The target is a bacterial protein containing a gamma-butyrobetaine hydroxylase-like N-terminal domain.

Target sequence: MTEKNEKNKLIHHETVNGLLLLKWGDGLESALEFQTLREHCPCANCAGEKDIFGNIYKGAPETKIENSDKLSGIQPIGYYALRPFWMDGHNTGIYSFELLRSLCEKSQN

Starting minibinder, 92 residues: DNMRLMRFAKKVQKLFEEFEREGRIVLGESDDPTAVIFSLRDKKGRKASYLLRLKIKDGELDMRIYRIRPKESPKEFLDEIARRVEEIFENL

Modelled complex:
Amino acid sequence: MTEKNEKNKLIHHETVNGLLLLKWGDGLESALEFQTLREHCPCANCAGEKDIFGNIYKGAPETKIENSDKLSGIQPIGYYALRPFWMDGHNTGIYSFELLRSLCEKSQN
Amino acid sequence: DNMRLMRFAKKVQKLFEEFEREGRIVLGESDDPTAVIFSLRDKKGRKASYLLRLKIKDGELDMRIYRIRPKESPKEFLDEIARRVEEIFENL
Repeated sequence: MTEKNEKNKLIHHETVNGLLLLKWGDGLESALEFQTLREHCPCANCAGEKDIFGNIYKGAPETKIENSDKLSGIQPIGYYALRPFWMDGHNTGIYSFELLRSLCEKSQN
Repeated sequence: DNMRLMRFAKKVQKLFEEFEREGRIVLGESDDPTAVIFSLRDKKGRKASYLLRLKIKDGELDMRIYRIRPKESPKEFLDEIARRVEEIFENL
């Protein structure tokens, strides 16, 4: 019962050496590379939007932008998400703790 | 605490350099001496990468090993690392 809540509870976060360090309420300590974080940005332009038929529509393709995988900052949003501020100016991604946890569990390879 | 932390981190860096000379790890680049990045191969030859984060909080060691790319955890060696780092701190 409380274990589900502990699994998705973010106890601590910080950035160092191009890595987002995350400690979870169940004791997992994982790091995500900034590149992995950026590649999985959930904002509409990066991830796309679904229409009522399930088709995904993304914004204009982003060209490679210098500093797109470098953070200038990261901000907690309420008690449920983090919002990175990238050095290329991108800041529209709101990463729920659930999303961040899933990335930590999938950060194989 | 900052000078103590840096002295501690320097001793931990020397330990990890010894692990590298023994072929047990490969050290990664880090601009922060209190954040040691290292890699090793698991039993299936897959690369596993970690970050050891060192802090002193209220005079006590706050040490965490973050998993960057783990397939399988080499628990015995990670436990050895934690023990050796704690011993360095206790004898600081």

The site spans the target's strand residues around E14, L21 and E29, the loop residue N17, and the end of a helix at S107 and Q108. Every structure here, and every gain, loss or tie, is computed rather than measured. Each candidate is made from the best design so far, called the parent.

## Candidate 1: D31E

Binder loop residue D31 makes a backbone hydrogen bond to target N17. D31E leaves the predicted hold about as it was, so the parent stays. The bond persists, and binder D32 and A35 add backbone bonds to N17, without evident benefit.

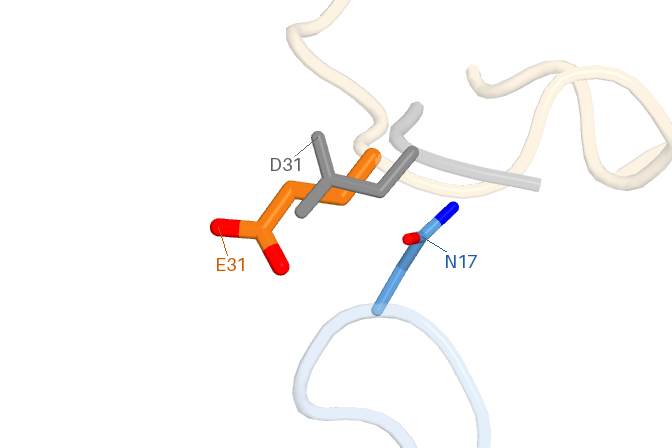
D31E beside target N17, with the old side chain gray, the new one orange and the target blue. The close-ups each come from a single predicted structure, whose polar contacts are dashed; a bond that most other predictions lack is treated as absent in the text.

## Candidate 2: R67Y

R67, on the binder's third strand, pairs backbone to backbone with target E29 and A31. The R67Y variant is predicted to bind more tightly and becomes the parent. Tyrosine keeps the same pairing, so the contacts do not explain the gain.

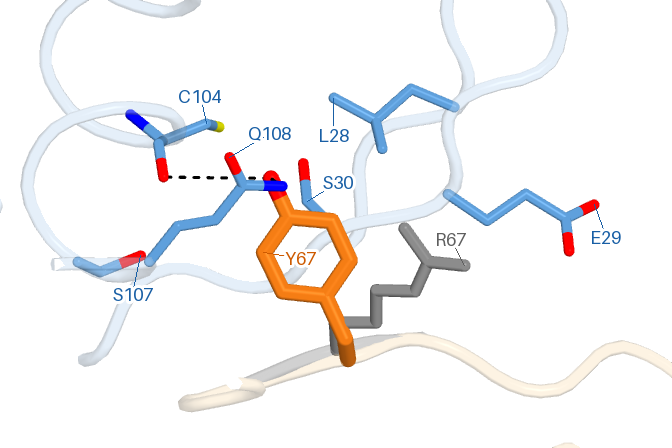
R67Y with target L28, E29, S30 and Q108.

## Candidate 3: I68N

Next along that strand, binder I68 rests against target L19. Introducing I68N severely compromises predicted affinity, and it is dropped. The variant has no reliable bound arrangement, probably because polar asparagine is a poor partner for a hydrophobic leucine.

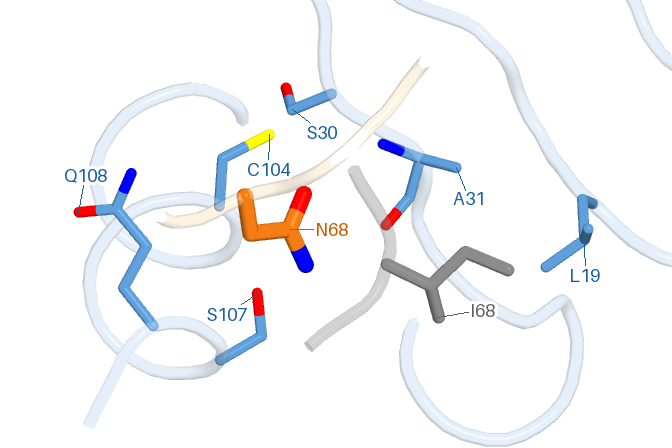
I68N laid onto the parent's pose, with target L19, A31 and S107.

## Candidate 4: Y66N

Binder Y66, also on the third strand, lies across target L21, E29 and S30. The ring-removing mutation Y66N greatly weakens modelled binding and is discarded. The binder can no longer be placed with confidence, suggesting that a small amide cannot replace the ring's broad packing surface.

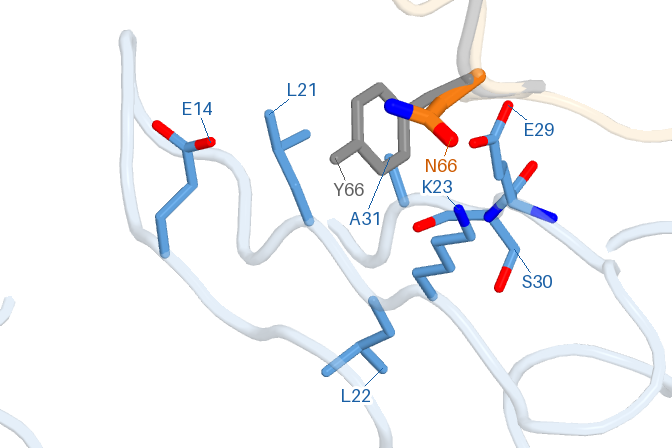
Y66N laid onto the parent's pose, with target L21, E29 and S30.

## Candidate 5: D31E

Binder D31, with its backbone bond to target N17, again becomes glutamate, now alongside Y67. Judged against the parent, the predicted hold is firmer, and D31E is kept. The bond remains, and binder D32 and A35 again add theirs to N17. The same bonds accompanied a tie earlier, so they cannot alone explain the gain.

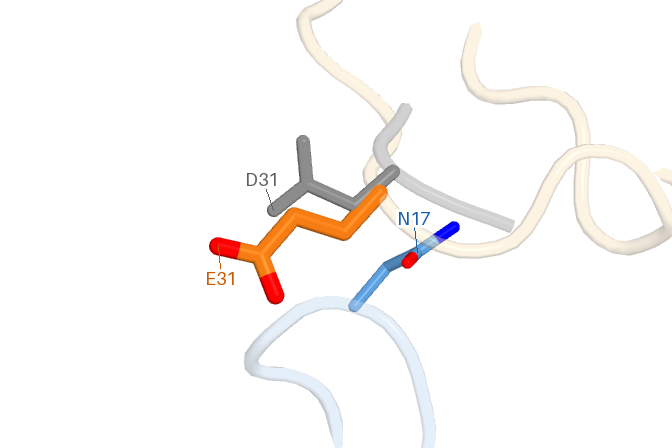
D31E beside target N17.

## Candidate 6: E31A, D32K, Y67W

Binder E31 and D32 make backbone bonds to target N17, D32 also touches target V16, and binder Y67 pairs with target E29 and A31. In silico, E31A, D32K and Y67W together should lower affinity sharply, so the parent stays. Tryptophan adds packing against target L28, S30 and Q108, but both loop positions lose their N17 bonds. That loss may outweigh the packing, though no mutation is tested alone.

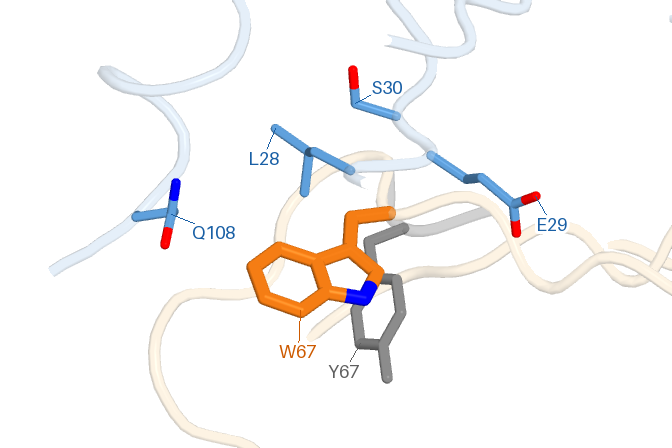
Y67W with target L28, E29, S30 and Q108.

## Candidate 7: E31Q, R53L, I65H

Binder E31 bonds to target N17, and binder I65 grazes target E29. R53, on the binder's second strand, forms a salt bridge with target E14 and touches target L21. E31Q, R53L and I65H leave the predicted hold far looser and are dropped. No dependable complex emerges. Leucine cannot form the salt bridge, one plausible cause among three changes.

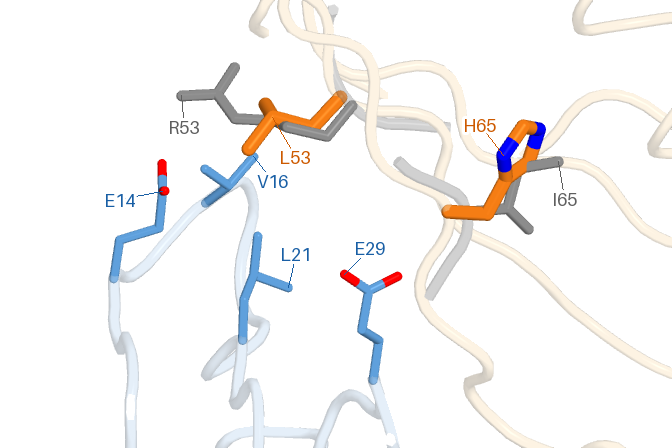
R53L and I65H with target E14, V16, L21 and E29.

## Candidate 8: R64S, Y67R, P70A

On the binder's third strand, R64 forms a salt bridge with target E29 but sits near the likewise positive target K23. Binder Y67 pairs with target E29 and A31, and P70, in the following loop, skims target S107 and Q108. With R64S, Y67R and P70A, the complex is predicted to be far tighter, and this becomes the parent.

S64 hydrogen-bonds to both K23 and E29. The restored R67 keeps its pairing and touches Q108, while A70 remains marginal. Binder Y66 gains packing against target L22 and K23, although binder D32 loses its contacts with target V16 and N17. Serine plausibly relieves charge repulsion and lets the neighbouring ring settle, but the gain belongs to the three mutations together.

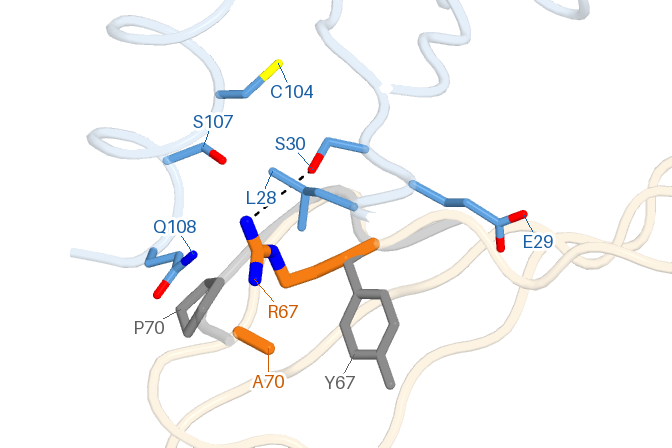
Y67R and P70A with target E29, S30, S107 and Q108.

## Candidate 9: D32S, A35K, Y66F

Binder D32 and first-strand A35 only brush target V16 and N17, while binder Y66 covers target L21, L22, K23, E29 and S30. Introducing D32S, A35K and Y66F gives much poorer computed affinity, and none is kept. Phenylalanine preserves the ring's contacts, and K35 reaches V16. However, binder S30 loses its hydrogen bond to target N17, and binder K55 its salt bridge to target E14. The mutations at 32 and 35 may disturb this side of the interface.

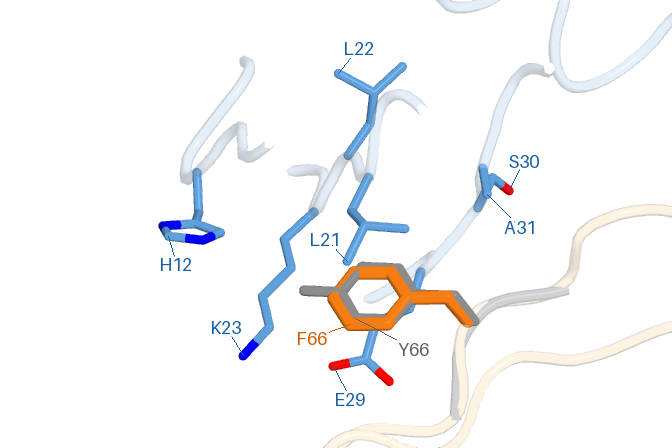
Y66F with target L21, L22, K23, E29 and S30.

## Candidate 10: I25V, S64R, A70G

Binder loop residue I25 has no lasting target contact. Binder S64 bonds to target K23 and E29, and binder A70 grazes target S107 and Q108. The triple mutation I25V, S64R and A70G weakens predicted binding and is discarded. G70 gains a backbone bond to S107, but R64 gives up serine's bonds and returns positive charge beside K23, a likely cost.

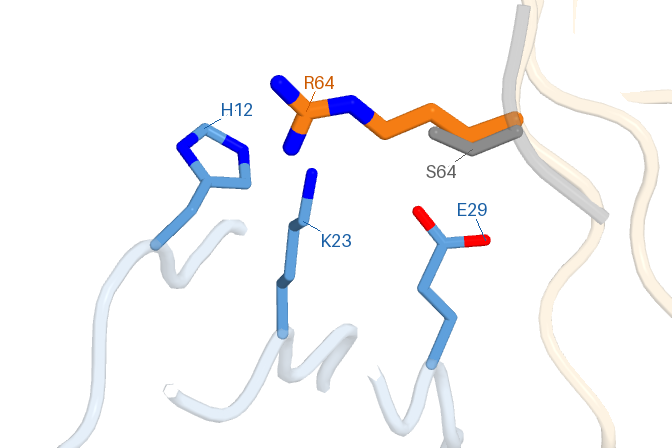
S64R with target H12, K23 and E29.

## Candidate 11: S64Q

Here only binder S64, the partner of target K23 and E29, changes. Against the parent, the modelled hold of S64Q is looser, so serine stays. Glutamine touches E29 but makes neither hydrogen bond, and binder Y66 loses contact with target L22 and K23. Since glutamine is neutral, size probably matters here as well as charge.

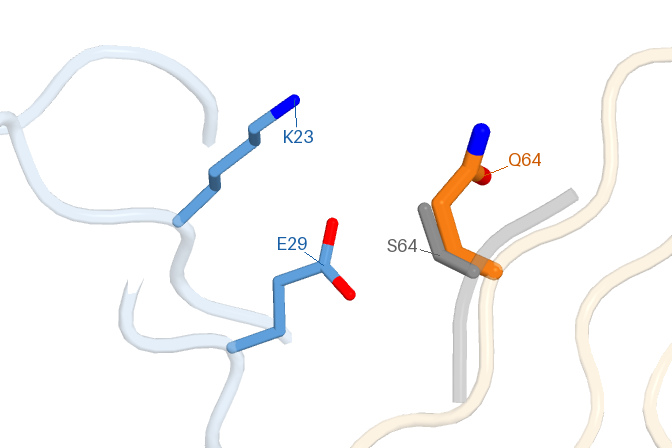
S64Q with target K23 and E29.

## Candidate 12: Q13N, S64R, A70V

Q13, in the binder's first helix, makes no consistent target contact. Binder S64 links target K23 and E29, and binder A70 skims the target helix. Q13N, S64R and A70V are expected to lower affinity greatly, and the parent stands. N13 and V70 add no contacts. R64 forms a salt bridge with E29, but again approaches K23, which binder Y66 no longer touches. The bridge apparently fails to compensate, though the other mutations may contribute.

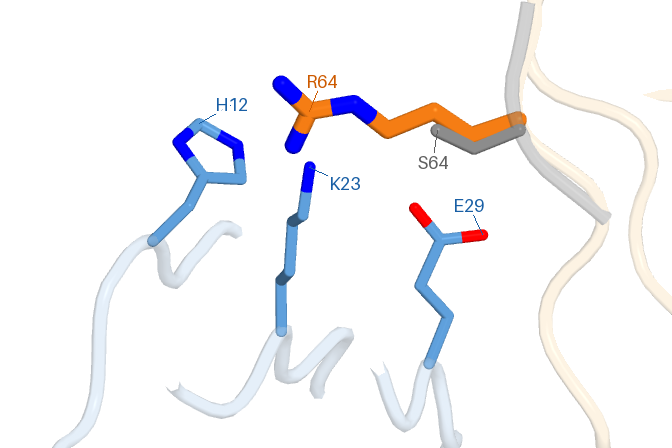
S64R beside target H12, K23 and E29.

## Candidate 13: S49K

S49, on the binder's second strand, has no regular partner on the target. S49K leaves the predicted hold essentially unchanged and is not adopted. Lysine only just reaches target E33, probably too little contact for the opposite charges to help.

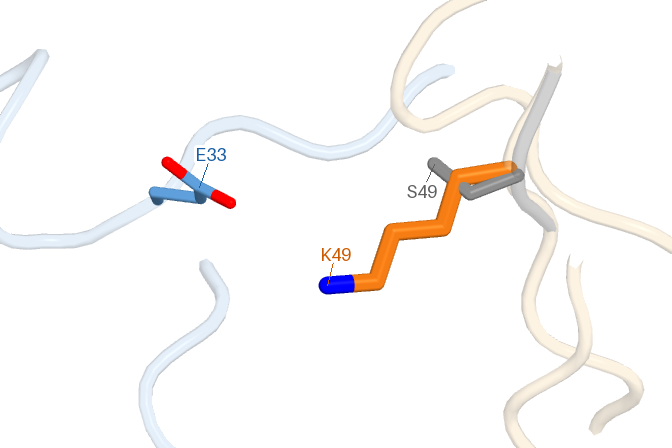
S49K with target E33.

## Candidate 14: Y66F

Binder Y66, spread over target L21, L22, K23, E29 and S30, now loses its hydroxyl with no other change. The Y66F variant is predicted to bind about as tightly as the parent, which stays. All those contacts survive, suggesting that the ring does the work. The loss in candidate 9 therefore probably involves D32S, A35K or both.

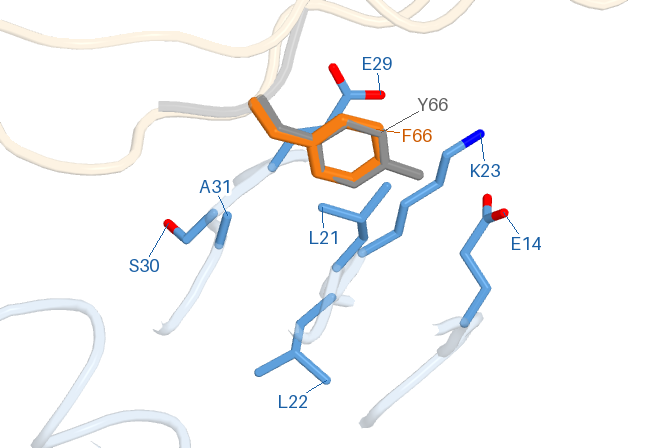
Y66F among target L21, L22, K23, E29 and S30.

## Candidate 15: A35W, Y66R, A70N

Binder A35 brushes target V16 and N17, binder A70 skims the target helix, and binder Y66 covers the patch around target L21. Together, A35W, Y66R and A70N badly compromise computed affinity and are dropped. The binder's placement becomes uncertain. Losing the aromatic ring is a likely cause, as with Y66N, though the other mutations may share the blame.

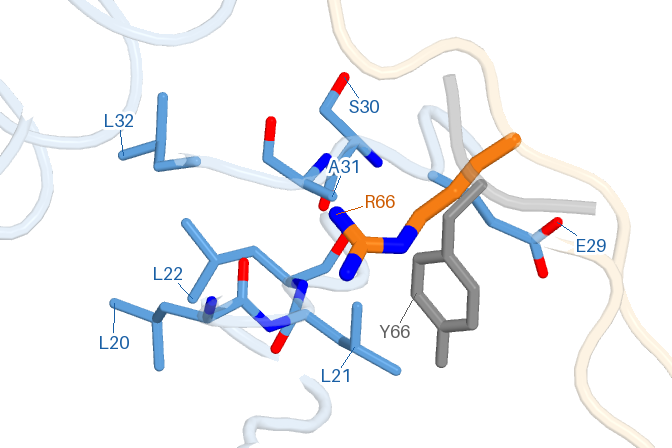
Y66R laid onto the parent's pose, with target L21, L22, E29 and S30.

## Candidate 16: R69N

R69, ending the binder's third strand, makes only glancing contact with target E33 and S107. The charge-removing mutation R69N leaves predicted binding about as is, and the parent stays. Asparagine still grazes S107, and the charge seems dispensable in this parent.

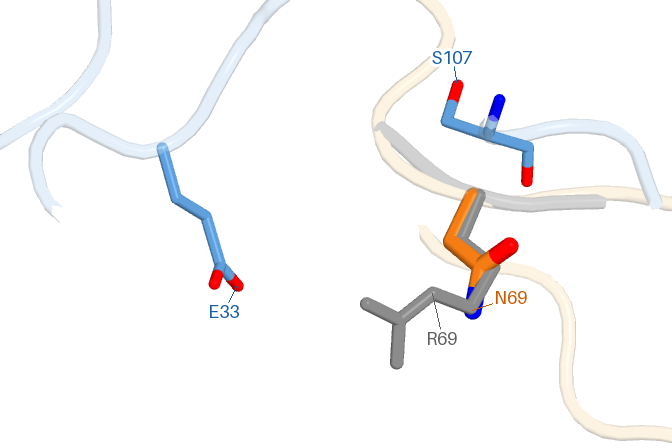
R69N with target E33 and S107.

## The resulting design

The best design is candidate 8, which differs from the start by D31E, R64S and P70A and is predicted to bind far better.

Final sequence: DNMRLMRFAKKVQKLFEEFEREGRIVLGESEDPTAVIFSLRDKKGRKASYLLRLKIKDGELDMSIYRIRAKESPKEFLDEIARRVEEIFENL

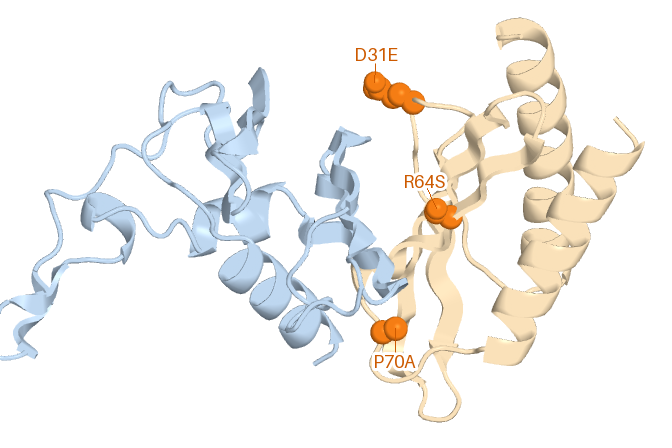
The final complex, with the target pale blue, the binder pale orange and side chains that differ from the start as orange spheres.

The predictions favor a binder whose third strand pairs with the backbone of target E29 and A31 through position 67, where arginine and tyrosine both serve. Around it they favor a small hydrogen-bonding residue at 64, an aromatic ring at 66 over target L21, and a hydrophobic side chain at 68 against target L19. Further out, the best model keeps positive binder residues R53 and K55 beside target E14, binder L51 against target L21, and hydrogen bonds from binder S30 and E31 to target N17.

The predictions disfavor long or positive side chains at binder position 64, and polar replacements for the ring at 66 or the isoleucine at 68. With less certainty, since those mutations come in groups, they also disfavor changes that cost bonds to target N17 or E14.